Client: What chemical problem does this site on the bacterial DUF1971 domain-containing protein pose for an antibody Fv?

Consultant: It mixes nonpolar and aromatic side chains with lysines, histidines and exposed loop backbone. A binder has to cover the greasy parts while giving partners to the polar groups it takes out of water.

Client: Here is the target: MLKALPDNLVAYKRTPEFTKTSIPQGLLHSHSTKAEVWGKIVVLAGELTYRILEPTIEEILLTPTQFGIVEPTIHHEVVPYRGVCFYVEFYRDPLPHR

And here is the starting design: VH: QVQLVQSGAEVKKPGSSVKVSCKASGGNLYKLAVSWVRQAPGQGLEWMGGIIQFLESINYAQKFQGRVTITADESSAYMELSSLRSEDTAVYYCATNDGKLNSLDLAYWGQGTLVTVSS VL: DIQMTQSPSTLSASVGDRVTITCRASQNIKDLLAWYQQKPGKAPNLLIYKASSLQTGVPSRFSGSGSGTEFTLTISSLQPDDLATYYCQQSKSLGTFGQGTKVEVK

Folding the sequences together gives this model.
């Protein structure tokens, strides 16, 4: 997993906050983001395993001090723990032809 | 309860493109997973791809990668298939989950759109 | 890609018979399997999701079982309205359908 988002990206959209019981099923199973769309998984409370499925399986424990970075088109899923509260913030290059 | 109404039948020449629309009523598509599924005459169901707008999620079956583009807004979804061949003659369905099901559990289906590709 | 293989391809049965259709996945899909019914000229209709959960409005003679790689749709007593083609679909990765099983009257 990358340690930081590329510097040229700006946030443009954010999901609602999710808990273990409110998390959309689409996040619990292999999925990917659109081309050119990056994600930041921000944990507000508790813990969340972020599982990157390609090129090889990588698992990162996300906490209030460890966010996740979602690269465009990469298949991934999450495993929520009891007491987790998190959201996803989406980023893009506002000037993609530079 | 979402109802899905698709655009009408189309006849296309090989090498052209087709764009099929799917209009939702009785709800909106923003939080739903929308899939496109096709069925050639006398054949089985074939999943092409799907979109989940609020998660910025889009996926295509490998067979269609590079030829299919799926887009959506709150009221409608669209599937565009390019470089058409005679083998692309099929009925094209849009379908959604119901928000409480898995994103690929297709609870609601459009009526289908026949696309015929012939010279 | 996860491949789904249905058997049999065609099944001939009498009204009142117990009908069993099998679906096999090429890898472990847990319980992420759905069953659909399709009548000629109609869109498919969701019967079963999550391997064994009955969709609202589906008659109780339909049941699903299995997990991992082998799954079964059972019709406990075949009715005339059940004459259709049945498809399984995995939802672990993308959305692959089986080839279908056509159920006909003997």
């Amino acid at each position: 997993m990358l340690k930081a988002l590329p510097d040229n990206l700006v946030a443009y959209k954010r999901t609602p906050e999710f808990t273990k019981t409110s998390i959309p099923q689409g996040l619990l199973h292999s999925h990917s983001t659109k081309a050119e769309v990056w994600g930041k998984i921000v944990v507000l409370a508790g813990e969340l395993t972020y599982r990157i499925l390609e090129p090889t399986i990588e698992e990162i424990l996300l906490t209030p001090t460890q966010f996740g970075i979602v690269e465009p088109t990469i298949h991934h899923e999450v495993v929520p723990y009891r007491g987790v509260c998190f959201y996803v913030e989406f980023y893009r290059d506002p000037l993609p032809h530079r | 309860q979402v109802q899905l109404v698709q655009s009408g039948a189309e006849v296309k020449k090989p090498g052209s493109s087709v764009k099929v629309s799917c209009k939702a009523s009785g709800g909106n598509l923003y939080k739903l997973a929308v899939s496109w599924v096709r069925q050639a005459p006398g054949q089985g169901l074939e999943w092409m791809g799907g979109i989940i707008q609020f998660l910025e999620s889009i996926n295509y079956a490998q067979k269609f990668q590079g030829r299919v583009t799926i887009t959506a807004d709150e009221s409608s979804a669209y599937m565009e298939l390019s470089s058409l061949r005679s083998e692309d003659t099929a009925v094209y369905y849009c379908a959604t989950n119901d928000g409480k099901l898995n994103s690929l559990d297709l609870a609601y289906w459009g009526q289908g759109t026949l696309v015929t590709v012939s010279s | 890609d996860i491949q789904m293989t249905q058997s049999p391809s065609t099944l001939s049965a009498s009204v009142g018979d117990r009908v069993t259709i099998t679906c096999r996945a090429s890898q472990n899909i847990k319980d992420l399997l759905a069953w659909y019914q399709q009548k000629p000229g109609k869109a498919p209709n969701l019967l079963i999701y999550k391997a064994s959960s009955l969709q609202t409005g589906v008659p109780s003679r339909f049941s699903g079982s299995g997990s991992g790689t082998e799954f079964t749709l059972t019709i406990s007593s075949l009715q005339p309205d059940d004459l259709a083609t049945y498809y399984c679909q995995q939802s672990k990765s993308l959305g692959t359908f089986g080839q279908g099983t056509k159920v006909e009257v003997k």

Consultant: I mark the binder's heavy and light chain residues H: and L:, and leave target residues unprefixed. Numbering is sequential along each chain. Every structure, and every gain, loss or lack of change, is a computational estimate rather than a measurement.

Client: The opening round is H:L55A, in CDR-H2. How does it fare?

Consultant: It ranks lower than the starting design. The leucine rests against P24, G26 and L27, a largely nonpolar patch. The variant has no reliable pose, but alanine is probably too short to cover that surface.

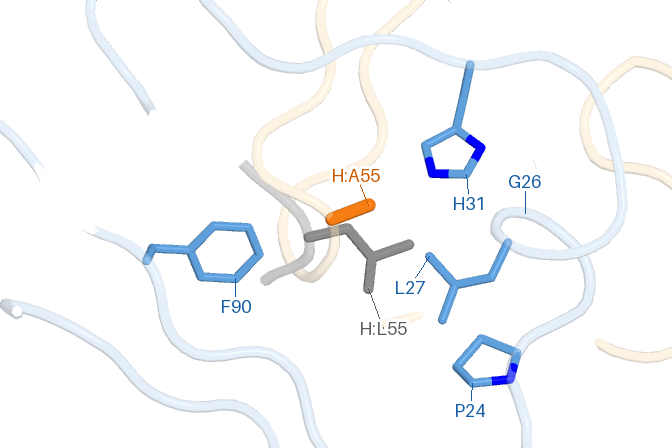
H:L55A near P24, G26 and L27, with the old side chain gray, the new one orange and target residues blue. Each close-up shows one of several predicted models, with close polar atoms joined by dashes; the discussion ignores those that don't recur across predictions.

Client: What about its neighbor, with H:E56Y?

Consultant: That is expected to hurt badly. The glutamate forms salt bridges with K13 and K34, shares a backbone hydrogen bond with K34, and lies against Y12, K13, V37 and F90. Tyrosine's placement is uncertain, but a neutral ring cannot balance the lysines' charge.

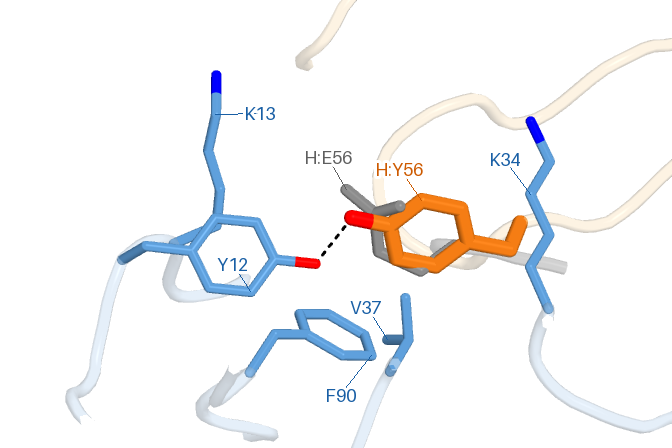
H:E56Y with target residues Y12, K13, K34, V37 and F90.

Client: And H:L55Q?

Consultant: It underperforms heavily in silico. Glutamine has roughly leucine's bulk but ends in a polar amide. With no dependable structure, I can only infer that this suits the patch around P24 and L27 poorly.

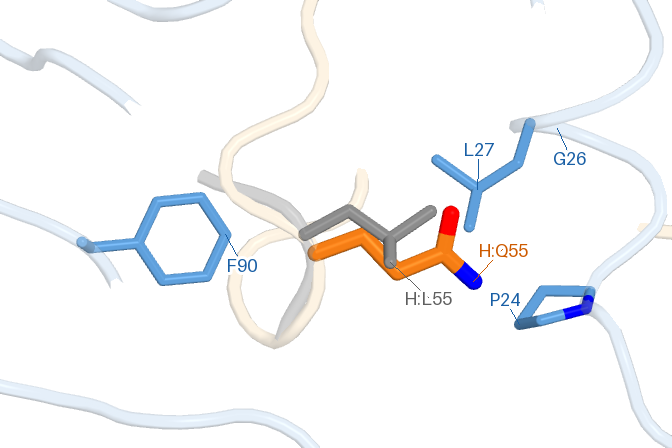
H:L55Q beside target residues P24, G26, L27 and F90.

Client: What does L:L32G do in CDR-L1?

Consultant: Predicted binding is weaker. The leucine leans on H29, and glycine has no side chain to replace it. Lost packing or a looser loop could be responsible, though the variant's pose is unresolved.

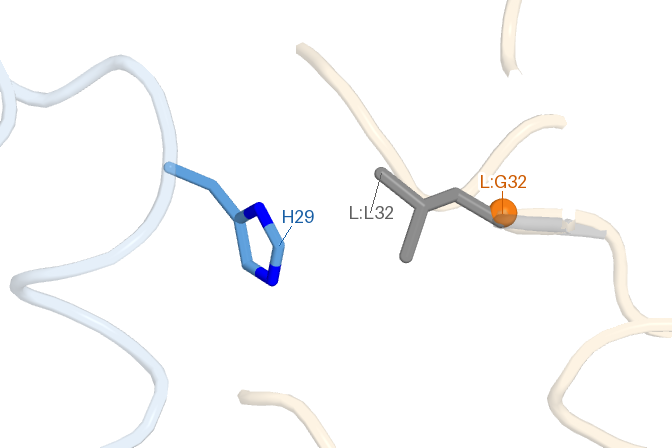
L:L32G laid onto the earlier design's pose, beside target H29.

Client: How does H:L55E compare?

Consultant: It ranks far lower than the start. Its contacts are uncertain, but a carboxylate in leucine's place would presumably give up water without finding a countercharge on P24, G26 or L27.

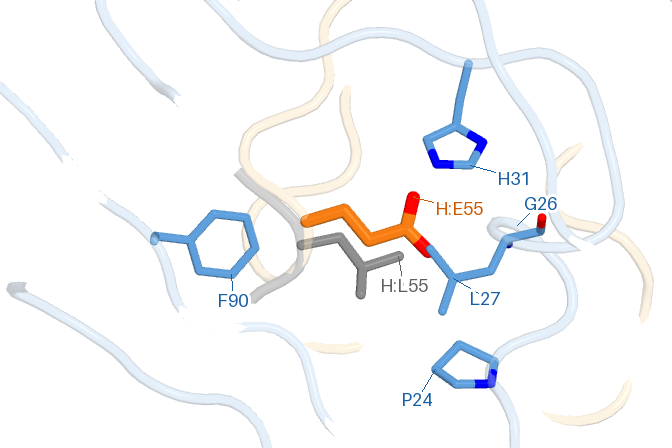
H:L55E with target residues P24, G26, L27, H31 and F90.

Client: And H:E56D?

Consultant: It is predicted to be very harmful. Aspartate keeps the charge but is one methylene shorter. No trustworthy pose emerges, so it is an inference that reaching both K13 and K34 takes glutamate's length.

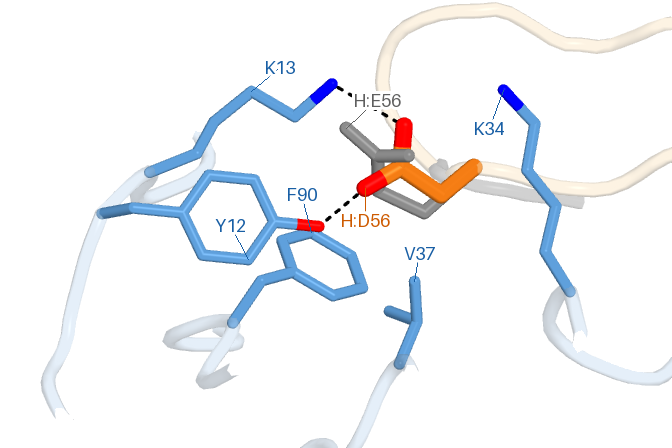
H:E56D among target residues Y12, K13, K34, V37 and F90.

Client: What happens with H:F54I, also in CDR-H2?

Consultant: It outperforms the start in silico and becomes the best design so far. Phenylalanine sits against F18 and P24, whereas isoleucine only grazes K13, T15, P16, F18 and F90. The backbone of H:I58 also loses its hydrogen bonds to S32. These contacts do not explain the gain.

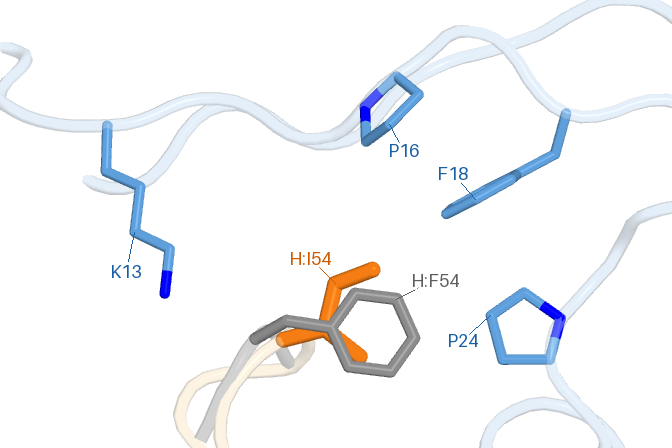
H:F54I near target residues K13, P16, F18 and P24.

Client: With H:F54I carried forward, what does H:Q53K do?

Consultant: Predicted binding is much weaker. The glutamine hydrogen-bonds to K13 through its backbone. Lysine could in principle do likewise, but a positive charge near K13 may be repelled. The variant cannot be placed reliably enough to check.

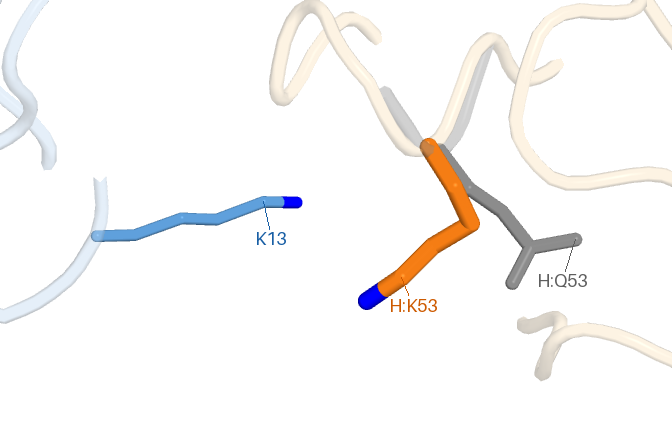
H:Q53K beside target K13.

Client: How about H:N59E, further along that loop?

Consultant: It is expected to help, and it is kept. Asparagine hydrogen-bonds to S32 and H75. Glutamate retains both partners and also reaches the backbone of S32, so a longer side chain with a charged acceptor seems to fit this polar spot better.

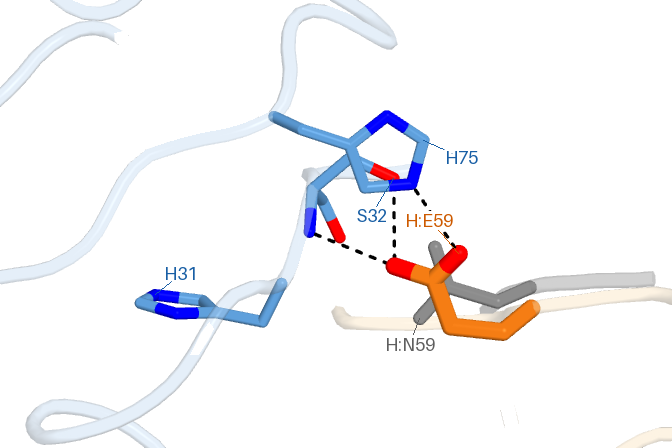
H:N59E with target residues H31, S32 and H75.

Client: On H:F54I+H:N59E, what is the effect of L:L32F?

Consultant: It ranks far higher and joins the best design so far. Phenylalanine meets H29 as leucine does, but new contacts appear in CDR-L3. The backbone of L:S91 hydrogen-bonds to H29, while L:K92 pairs backbones with S30 and forms a salt bridge with E77. The flat ring may fit the histidine better and settle the light chain against this loop.

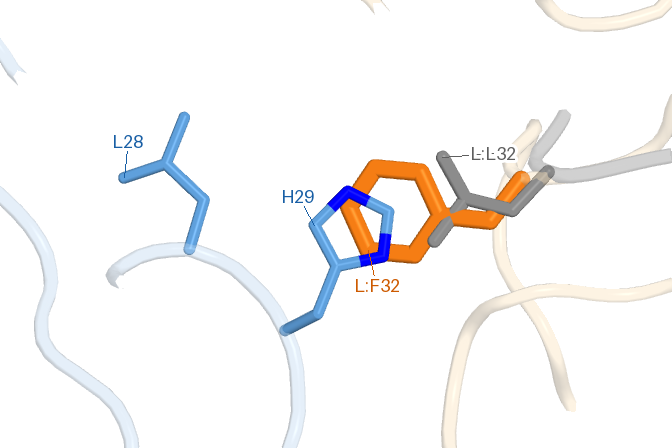
L:L32F beside target residues L28 and H29.

Client: What does H:E56D do on this background?

Consultant: It underperforms the best design so far in silico. Aspartate keeps the K13 salt bridge, the backbone bond with K34, contact with F90 and a hydrogen bond to Y12 that glutamate also makes here. It loses the K34 salt bridge and the packing against Y12, K13 and V37. Nearby, H:I54 gains a backbone hydrogen bond to K13, while H:Y30 stops resting against that lysine. The shorter acid apparently cannot serve both charges.

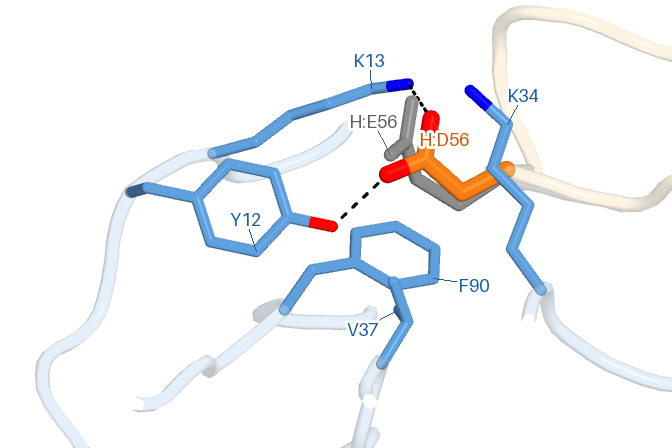
H:E56D with target residues Y12, K13, K34, V37 and F90.

Client: And L:K92T, in CDR-L3?

Consultant: That is expected to hurt greatly. Threonine preserves the backbone bond with S30, but the E77 salt bridge disappears. Although H:E59 gains packing against H75, the result suggests that the lost charge pair matters more.

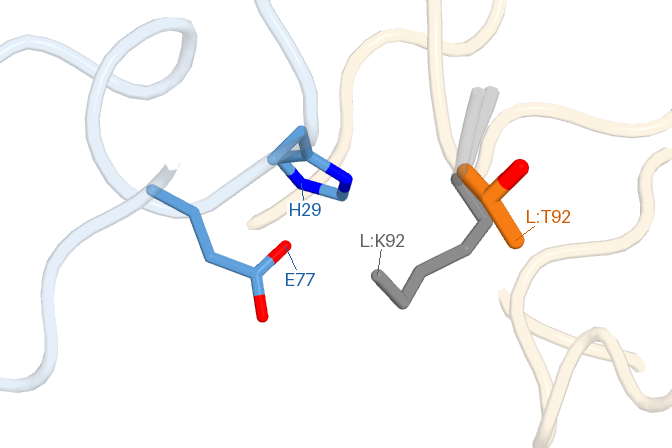
L:K92T near target residues H29 and E77.

Client: What about L:S91V next door?

Consultant: It ranks lower. Serine hydrogen-bonds to H29 through both backbone and side chain, and valine keeps only the backbone bond. The missing hydroxyl is the likely cost.

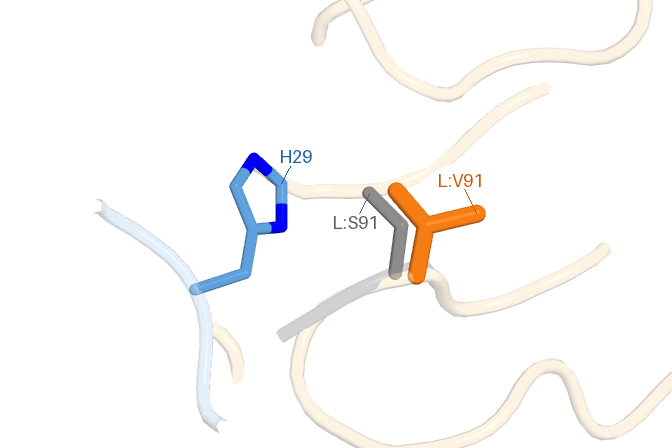
L:S91V beside target H29.

Client: Back in CDR-H2, how does H:S57D fare?

Consultant: Predicted binding is far weaker. The serine hydrogen-bonds to the backbone of S32. Aspartate is larger, charged and unable to donate a bond as a hydroxyl can. Any of these could matter, since its position is uncertain.

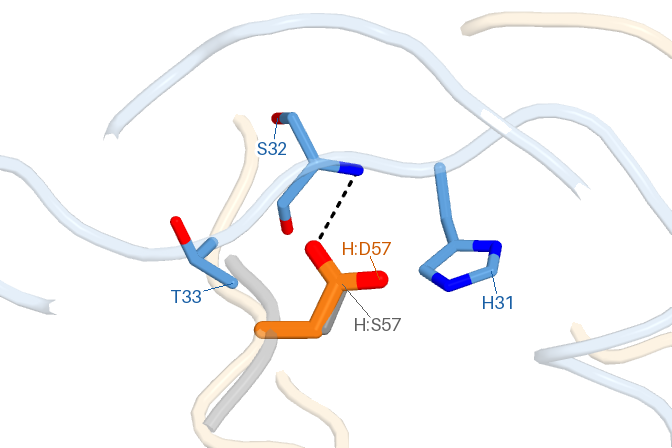
H:S57D with target residues H31, S32 and T33.

Client: What does H:I54K do?

Consultant: It underperforms by a wide margin in silico. Isoleucine makes only glancing contacts, but its surroundings include K13, P16 and F18. Lysine may bring an unwelcome charge to this partly nonpolar, already positive area, though no firm pose supports that.

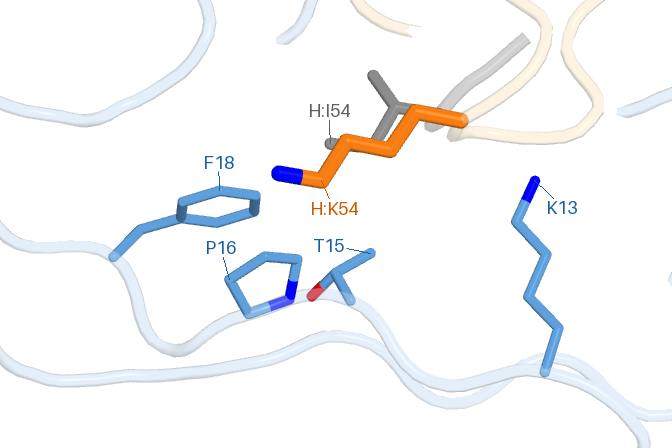
H:I54K laid onto the earlier design's pose, near target K13, T15, P16 and F18.

Client: And H:L55R?

Consultant: It is predicted to be very harmful. Leucine's fit against P24, G26 and L27 gives way to no credible arrangement. As alanine, glutamine and glutamate also rank lower here, the patch probably needs nonpolar bulk.

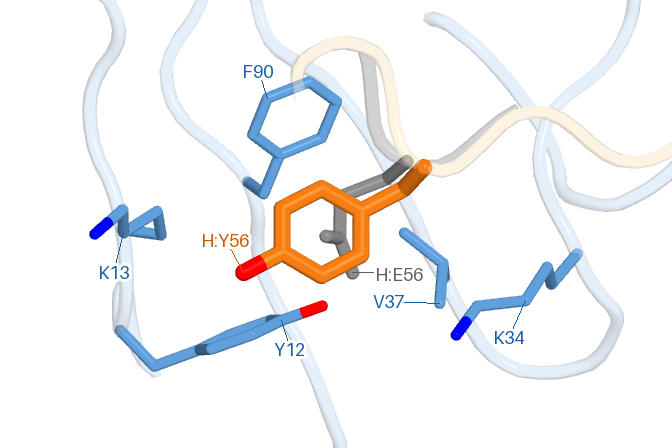
H:E56Y with target residues Y12, K13, K34, V37 and F90.

Client: Taking the round that precedes H:L55R, how does H:E56Y fare on this same background?

Consultant: It ranks far lower. Tyrosine lies against Y12, K13, K34, V37 and F90 and keeps the backbone bond with K34, but loses both salt bridges and the Y12 hydrogen bond. H:Y30 and H:Q53 also lose their hold on K13. Packing alone seems unable to replace the charge, and neither H:E56Y nor H:L55R is carried forward.

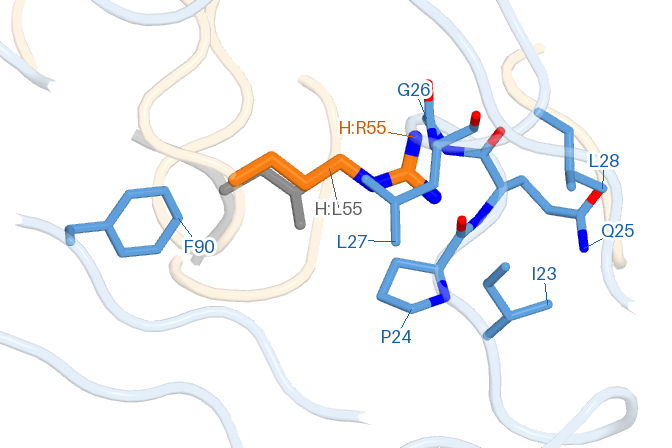
H:L55R laid onto the earlier design's pose, near target P24, G26 and L27.

Client: Which design is best overall?

Consultant: H:F54I+H:N59E+L:L32F, whose predicted binding is far stronger than the start's. Its sequence is: VH: QVQLVQSGAEVKKPGSSVKVSCKASGGNLYKLAVSWVRQAPGQGLEWMGGIIQILESIEYAQKFQGRVTITADESSAYMELSSLRSEDTAVYYCATNDGKLNSLDLAYWGQGTLVTVSS VL: DIQMTQSPSTLSASVGDRVTITCRASQNIKDFLAWYQQKPGKAPNLLIYKASSLQTGVPSRFSGSGSGTEFTLTISSLQPDDLATYYCQQSKSLGTFGQGTKVEVK

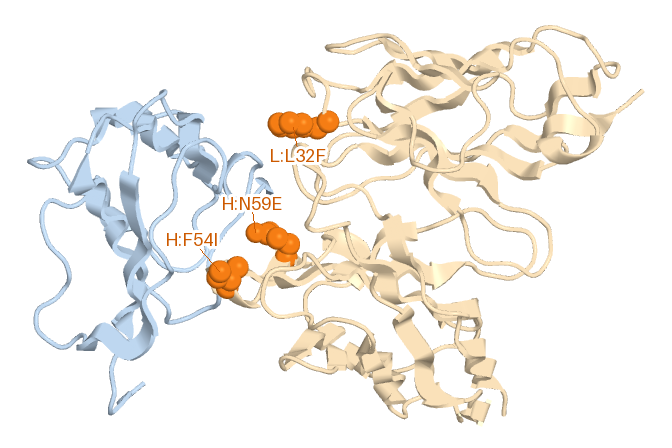
The whole final complex, with the target pale blue, the binder pale orange and the side chains of H:F54I+H:N59E+L:L32F as orange spheres.

Client: So what does this target want from a binder?

Consultant: The predictions favor a CDR-H2 with a long acid, H:E56, reaching both K13 and K34, next to a nonpolar H:L55 covering P24, G26 and L27. They favor the small hydroxyl of H:S57 at the S32 backbone and the acceptor H:E59 at S32 and H75. H:I54 ranks above phenylalanine, for unclear reasons. On the light chain, they favor aromatic L:F32 and the hydroxyl of L:S91 at H29, with positive L:K92 opposite E77.

They argue against shortening or neutralizing H:E56, making H:L55 small, polar or charged, and putting lysine in place of H:Q53 or H:I54 near K13. They also disfavor aspartate in place of H:S57, and removing the light chain groups that meet H29 and E77.